# A nanobody against a TrmB family regulator

How do you grip a protein surface where oily side chains lie right beside charged ones? Covering a methionine or a phenylalanine rewards close packing, while covering a glutamate or a lysine costs it water and usually calls for a polar partner. That was the problem posed by this largely helical site on a TrmB family transcriptional regulator from Archaeoglobi.

The target, possibly a single domain of the protein: MMSIKQMAKTMDCKSFLQCFFGLNSEDVRVYEALSMGFERIEDISKFVGKKENSVYKSLQKLMISGLAYREKKVIEGGGYYFVYKPTPKSEIAREIENVLNELCEKVKSLMRDFLDSGPRLQGLRNLQ

The starting nanobody: QVQLVETGGGLVQAGGSLRLSCAASGNISSINSMGWFRQAPGKQRELVAAISSEGNIVYADSVKGRFTISRDNTKGSVYLQMNSLKPEDTAVYYCAAVVYSESDLLRRYWGRGTQVTVSS

Structure prediction before any mutation:
Amino acid sequence: MMSIKQMAKTMDCKSFLQCFFGLNSEDVRVYEALSMGFERIEDISKFVGKKENSVYKSLQKLMISGLAYREKKVIEGGGYYFVYKPTPKSEIAREIENVLNELCEKVKSLMRDFLDSGPRLQGLRNLQ
Amino acid sequence: QVQLVETGGGLVQAGGSLRLSCAASGNISSINSMGWFRQAPGKQRELVAAISSEGNIVYADSVKGRFTISRDNTKGSVYLQMNSLKPEDTAVYYCAAVVYSESDLLRRYWGRGTQVTVSS
């Protein structure tokens, strides 16, 4: 388990996004399929060589992470199916920035609480 | 950091055959998967065939049984053997490669395309 200070100095993941989003190799292969242009779960399954249920789990993880999204397509005569697409890179960058900003603000709040809960030297400051 | 160049297009009569080749240059060791797309006038670019990094192959339904994709990983080359060609196969064919990049997770590169024209 690395400290944040160590991570800032030594980040050496092969892909920052893989590390940042906690993706395993199977998830990356599903993302590879989306990157090639496959949109349907059955085609993705064939391309990655994994069962559809396993691919679905990876797609759900990618969507929760903001790396993929889905669109509903209505079928002539009724019914529907989903197509899966990779999130545009500019949108991914914005999401990463938002998460980092939220984390930063939370850390700042915790640091303010930490400083307020410690011993105070107000007597010295008030001699002025 | 990867360039793709297609060759082998041309004019052929219906029922004929063509073999497309795509040569990659640059950082070919970073190529994960390769494939072929095509775009007919007035239509969106569509997938024709692809080979994954693990060697799994997918074909579009419209070309299954007629087209064969193959790959030479050591040269970074991908090939498309097109048999029993139909006028509907007339399009510009593009080579594509999905490349690992530490700054971009995975990125798709395109070739310049090669024209395939199938006359009736």

Numbering runs sequentially along each chain, without an antibody scheme. Every structure and every effect on binding here came from computation, with no experiment behind it.

At the outset, the nanobody's CDR2 and nearby framework covered the target's Phe38 and Phe47, while CDR3 reached across target Met36 and Tyr31 toward Lys14 and Lys89. A script chose changes to the binder, and each candidate was compared with the template, meaning the best design so far.

## 1. V98L/Y100E

With V98L/Y100E, both in CDR3, the modelled interface deteriorated. Val98 had rested against target Ser35 and Met36, and Tyr100 against Lys14. A glutamate near a lysine sounds attractive, but the candidate could not be placed reliably, so there was no evidence of such a pairing. We kept the template.

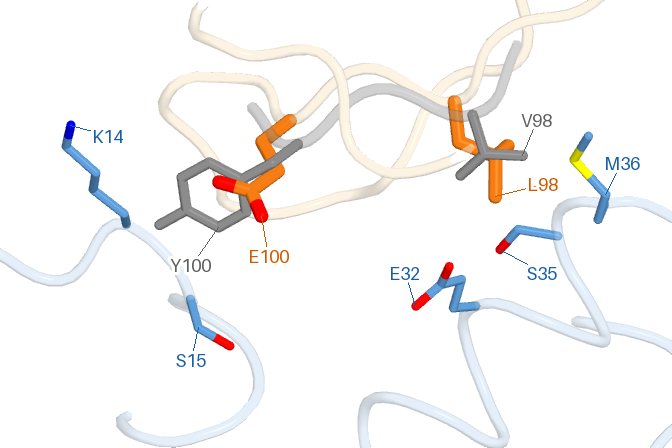
V98L/Y100E near target Lys14, Ser35 and Met36, with old side chains gray, new ones orange and target residues blue. Here and below, any dashes link polar atoms that lie close in one sampled model; a bond that most other predictions lack is treated as absent in the text.

## 2. A50V/L105I

A50V/L105I gave a far poorer predicted binder. Ala50 in CDR2 had touched target Phe38 and Phe47, and Leu105 in CDR3 had met Leu17 and Tyr31. Both replacements remained hydrophobic but branched close to the backbone, which may have spoiled the fit. No dependable complex emerged.

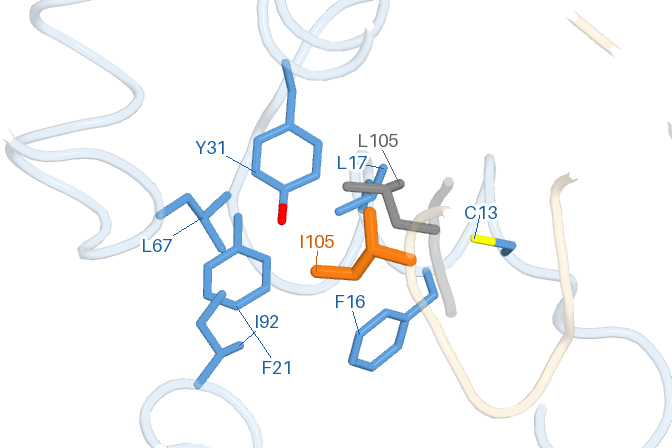
L105I among target Phe16, Leu17, Tyr31 and Leu67.

## 3. E54V/R107E

E54V/R107E improved the modelled interface. In CDR2, position 54 gave up its salt bridge to target Arg29, although valine still touched that residue. In CDR3, Arg107 had lacked a steady partner, whereas Glu107 formed a salt bridge with target Lys89.

Elsewhere, the binder's Asp104 gained contact with Cys13 and Phe16, and its Leu105 lost Leu17. The new charge pair may have helped, but neither change was tested alone. Both were carried into the new template.

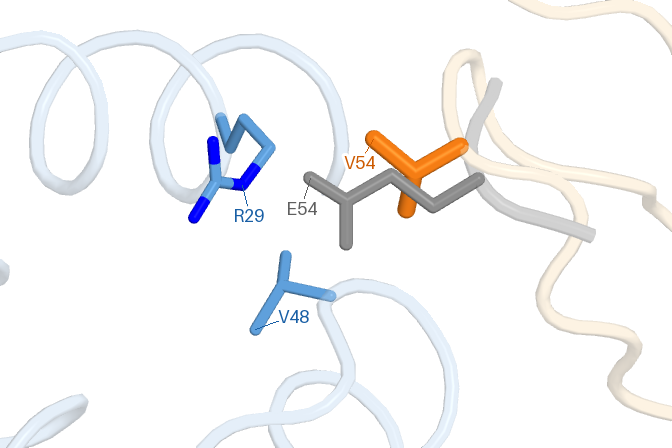
E54V beside target Arg29 and Val48.

## 4. S53Q/N56Y

After S53Q/N56Y, the nanobody was much less likely to bind, by the model, and its position became uncertain. In CDR2, Ser53 had hydrogen-bonded to target Glu32, and Asn56 to the backbone of Phe47 and Val48. Glutamine and tyrosine can form hydrogen bonds too, but their longer reach probably suited this close approach badly.

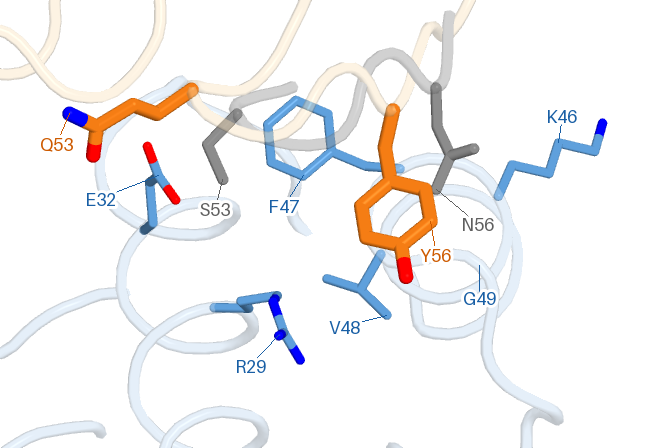
S53Q/N56Y near target Glu32, Phe47 and Val48.

## 5. D104W/R108S

The modelled interface deteriorated sharply with D104W/R108S, both in CDR3. Asp104 had lain against target Cys13 and Phe16, while Arg108 had both touched Met36 and hydrogen-bonded to its backbone. Serine was probably too short to do the same, though the bulky tryptophan could also have interfered. There was no trustworthy arrangement to inspect.

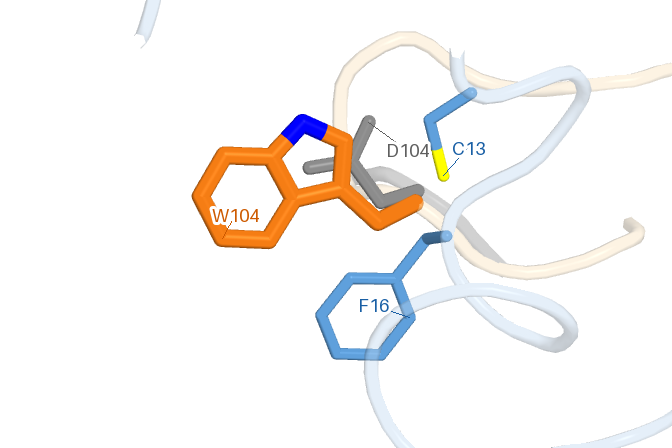
D104W beside target Cys13 and Phe16.

## 6. S52H/S53D

S52H/S53D made a much poorer predicted binder, with no settled placement. These CDR2 serines had hydrogen-bonded to the target, Ser52 to the backbone of Phe47 and Ser53 to Glu32. Histidine may have crowded the first site, and aspartate would have brought a negative charge toward another at the second.

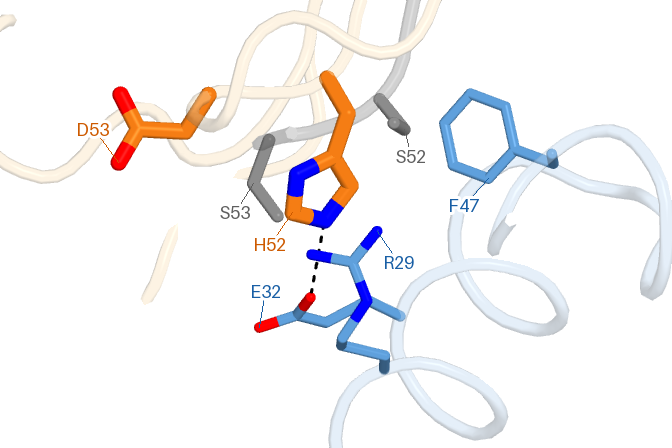
S52H/S53D near target Arg29, Glu32 and Phe47.

## 7. L106W/R108N

The model judged L106W/R108N far less likely to bind. Leu106 in CDR3 had nestled against target Leu17, Tyr31 and Glu32, where tryptophan would have needed more room. Asparagine, meanwhile, lacked the reach of Arg108 toward target Met36. Without a credible complex, both explanations remained conjecture.

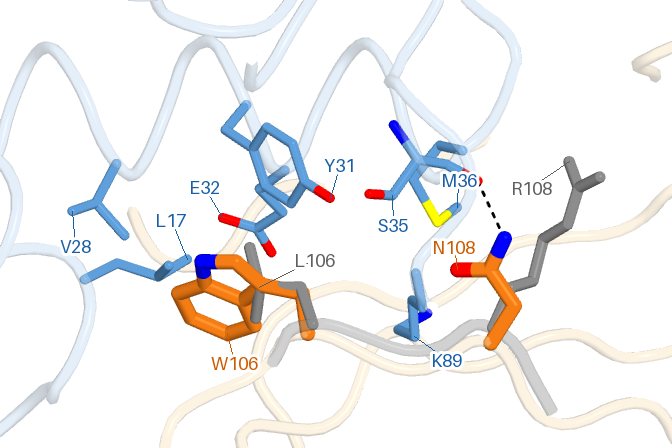
L106W/R108N near target Tyr31, Glu32 and Met36.

## 8. L106G/E107R

With L106G/E107R, the modelled interface improved greatly. Glycine surrendered the leucine's contacts with target Leu17, Tyr31 and Glu32, but its backbone hydrogen-bonded to Lys89. The restored Arg107 touched Lys89 without the glutamate's salt bridge.

Now look along the rest of CDR3. Tyr100 gained contact with target Ser15 and Val28 and a hydrogen bond to Gln18, while Asp104 left Cys13 and Phe16. Glycine's small size and flexibility plausibly let the loop settle differently, although the arginine may have contributed. This candidate became the template, retaining Val54.

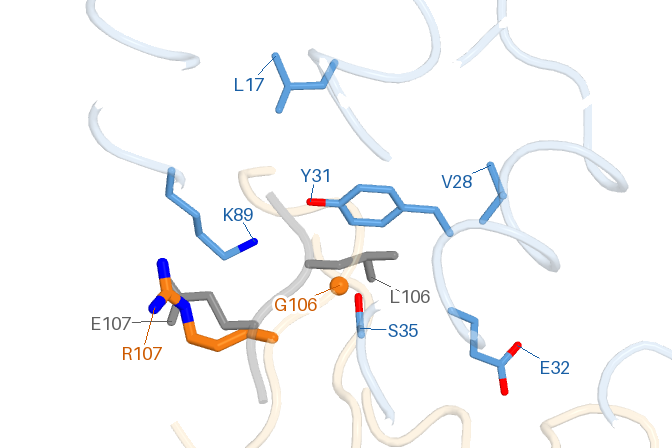
L106G/E107R near target Leu17, Tyr31, Glu32 and Lys89.

## 9. Y100V/G106L

Y100V/G106L produced a far poorer predicted binder that could not be positioned with confidence. Valine lacked the ring and hydroxyl of Tyr100, which had touched target Lys14, Ser15 and Val28 and hydrogen-bonded to Gln18 and the Ser15 backbone. Returning leucine to position 106 may also have disturbed the backbone bond to target Lys89.

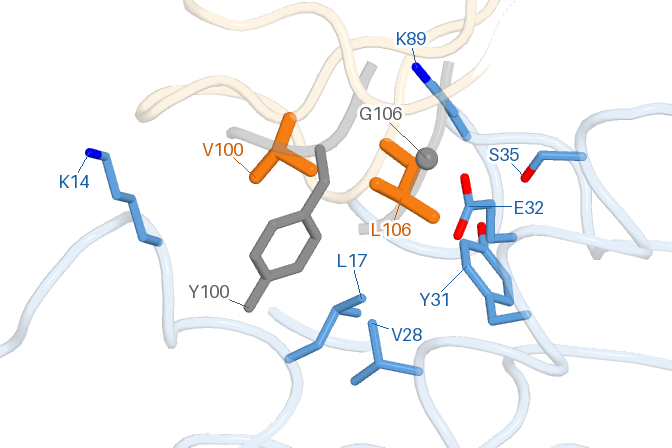
Y100V/G106L near target Lys14, Val28, Tyr31 and Lys89.

## 10. Y100F/S101A

Y100F/S101A caused a large deterioration in the modelled interface. Phe100 still met target Lys14 and Val28, and now Glu32, but the hydrogen bonds to Ser15 and Gln18 disappeared. Neighboring position 101 only grazed the target before and after.

The binder also lost a backbone hydrogen bond from Glu102 to Phe16 and a salt bridge from Asp104 to Lys89. I would infer that the tyrosine hydroxyl helped hold the loop in place, though the alanine's effect was not separated.

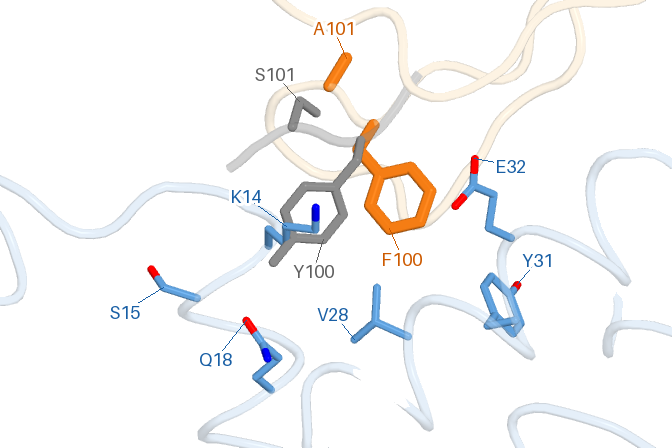
Y100F/S101A near target Lys14, Ser15, Gln18 and Val28.

## 11. S33I/I51M

Binding became much less likely, by the model, with S33I/I51M, and no reliable complex formed. Ser33 in CDR1 had hydrogen-bonded to target Glu32 and touched Phe47, whereas Ile51 in CDR2 had merely brushed Phe47. Isoleucine at position 33 offered the glutamate no side-chain donor, a plausible cost.

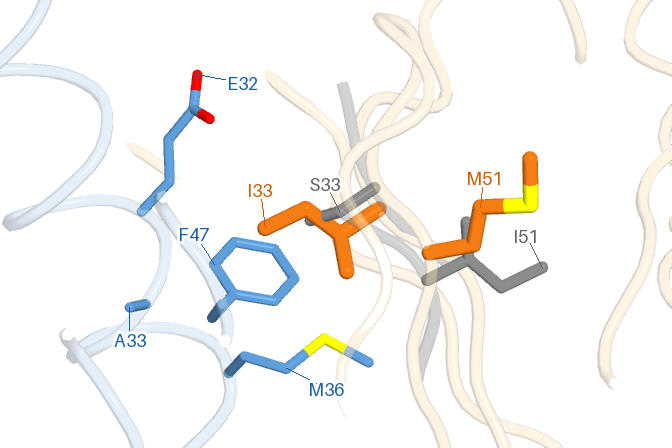
S33I/I51M near target Glu32, Met36 and Phe47.

## 12. V54I/A96N

V54I/A96N was a far poorer predicted binder. Ile54 made fuller contact with target Arg29 than valine had, and position 96, at the base of CDR3, stayed at the fringe of Met36. Farther away, the binder's Asp104 and Arg107 lost their packing against Lys89, while Arg108 gained a hydrogen bond to the Ser35 backbone. The local contacts did not explain so large a decline.

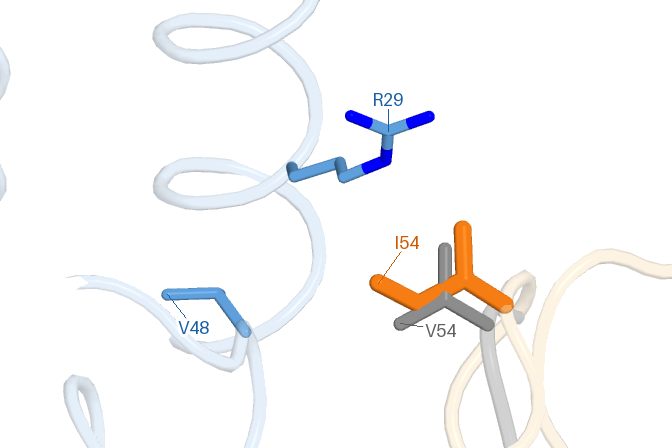
V54I beside target Arg29 and Val48.

## 13. Y100H/E102F

Y100H/E102F left the modelled interface much worse. His100 hydrogen-bonded to target Glu32 but lost the tyrosine's contacts around Ser15 and Gln18. Phe102 leaned on target Phe16, replacing the backbone hydrogen bond made by Glu102, and the binder's Arg107 left Lys89. The new contacts apparently could not make up for the old network.

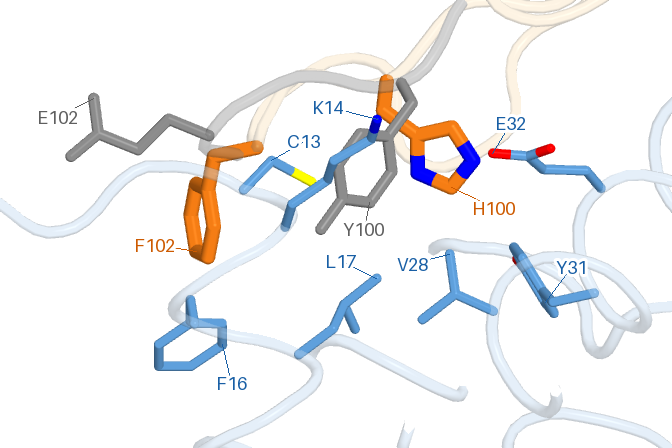
Y100H/E102F near target Lys14, Phe16, Val28 and Glu32.

## 14. S52Y/R108E

For S52Y/R108E, the model made binding far less likely and found no convincing placement. Tyrosine put a large ring where Ser52 had fitted against target Phe47. Glutamate, unlike Arg108, had no side-chain donor to offer the backbone of target Met36. Either could have been responsible.

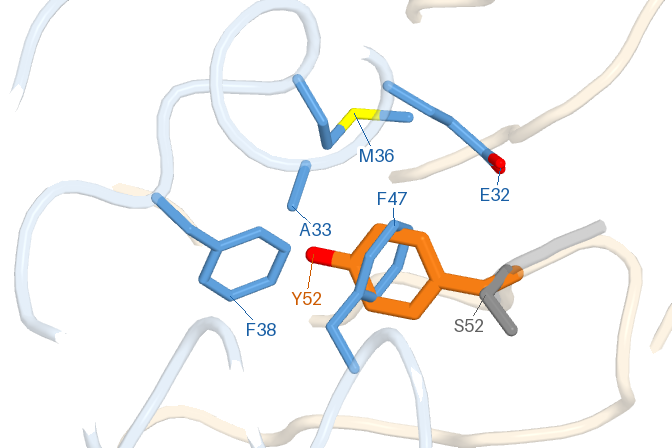
S52Y laid onto the earlier design's pose, near target Glu32, Phe38 and Phe47.

## 15. S33L/N56H

The modelled interface deteriorated severely under S33L/N56H, leaving the complex ill defined. Leucine, like isoleucine before it, removed the hydroxyl that Ser33 offered target Glu32. Histidine remained polar, but its ring may not have reproduced the bonds from Asn56 to the target backbone at Phe47 and Val48.

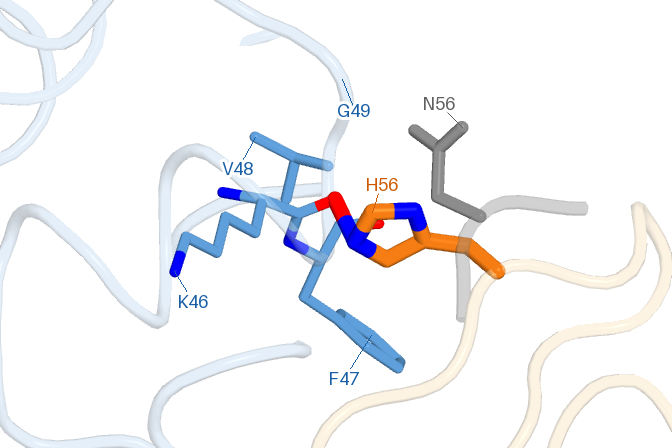
N56H beside target Lys46, Phe47, Val48 and Gly49.

## 16. N56S/Y100L

N56S/Y100L yielded a much poorer predicted binder. Ser56 only skimmed target Lys46 through Gly49, without the asparagine's hydrogen bonds. Leu100 kept contact with target Lys14 but lost Ser15, Gln18 and Val28. Polar anchors thus vanished from both CDR2 and CDR3, which probably accounted for the decline.

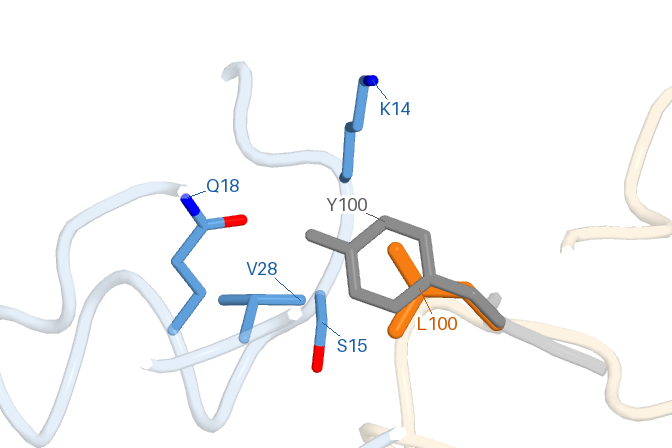
Y100L near target Lys14, Ser15, Gln18 and Val28.

## 17. A50V/R108L

A50V/R108L was far less likely to bind, by the model, and its orientation was unresolved. Ala50 had been tucked against target Met36, Phe38 and Phe47, perhaps with no space for valine. Leucine at position 108 might still have touched Met36, but its side chain could not supply the arginine's hydrogen bond.

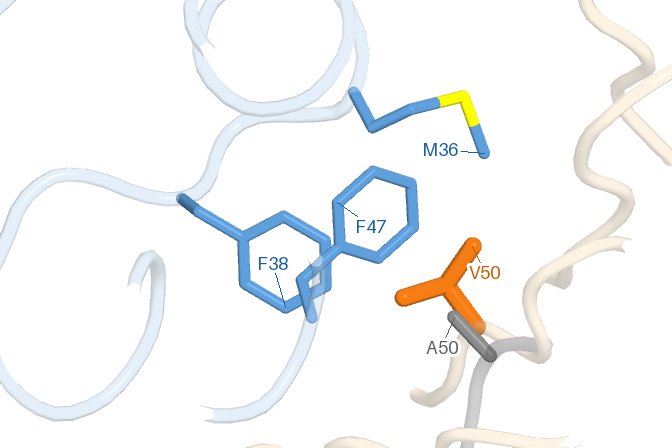
A50V among target Met36, Phe38 and Phe47.

## 18. S52M/R108S

With S52M/R108S, the modelled interface deteriorated steeply and no secure placement remained. Methionine removed the small hydroxyl group beside target Phe47, and serine shortened the side chain that had reached target Met36. Both changes probably cost a hydrogen bond to the target backbone.

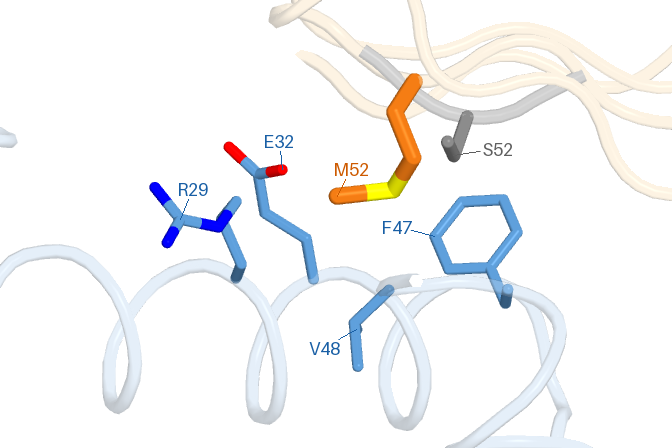
S52M near target Glu32, Phe47 and Val48.

## What this target wants from a binder

The best design was candidate 8, a far better predicted binder than the start, with a confidently modelled interface. It differed from the start only by E54V/L106G, since position 107 had returned to arginine.

Its sequence: QVQLVETGGGLVQAGGSLRLSCAASGNISSINSMGWFRQAPGKQRELVAAISSVGNIVYADSVKGRFTISRDNTKGSVYLQMNSLKPEDTAVYYCAAVVYSESDLGRRYWGRGTQVTVSS

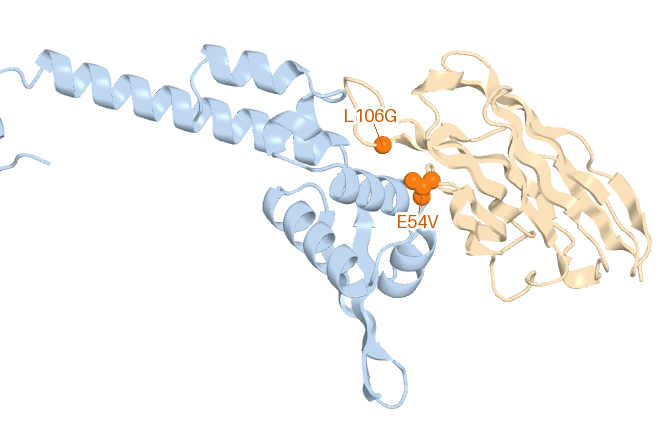
The final complex, with the target pale blue, the binder pale orange and the side chains that differ from the start as orange spheres.

So what did the predictions favor? Over the target's Met36, Phe38 and Phe47, they favored a compact hydrophobic face made of binder Phe37, Leu47, Ala50, Val58 and Val98. Around it sat short polar side chains: Ser33 and Ser53 for target Glu32, and Ser52 and Asn56 for the backbone around target Phe47. Valine served at position 54, so a salt bridge to target Arg29 appeared dispensable.

In CDR3, they favored Tyr100, with both ring and hydroxyl, toward target Ser15, Gln18 and Val28. Leu105 lay against the hydrophobic patch of target Leu17, Leu23, Tyr31 and Leu67. Glycine suited position 106, its backbone joining Asp104 and Arg107 around target Lys89, and Arg108 supplied a long donor for the backbone of target Met36.

The predictions argued against enlarging the small residues of CDR1 and CDR2, replacing Tyr100 or Arg108, and adding bulk at position 106. Because changes came in pairs, these are patterns rather than verdicts on single residues. On this surface, the model generally preferred a close fit with well-placed hydrogen bonds to extra hydrophobic bulk.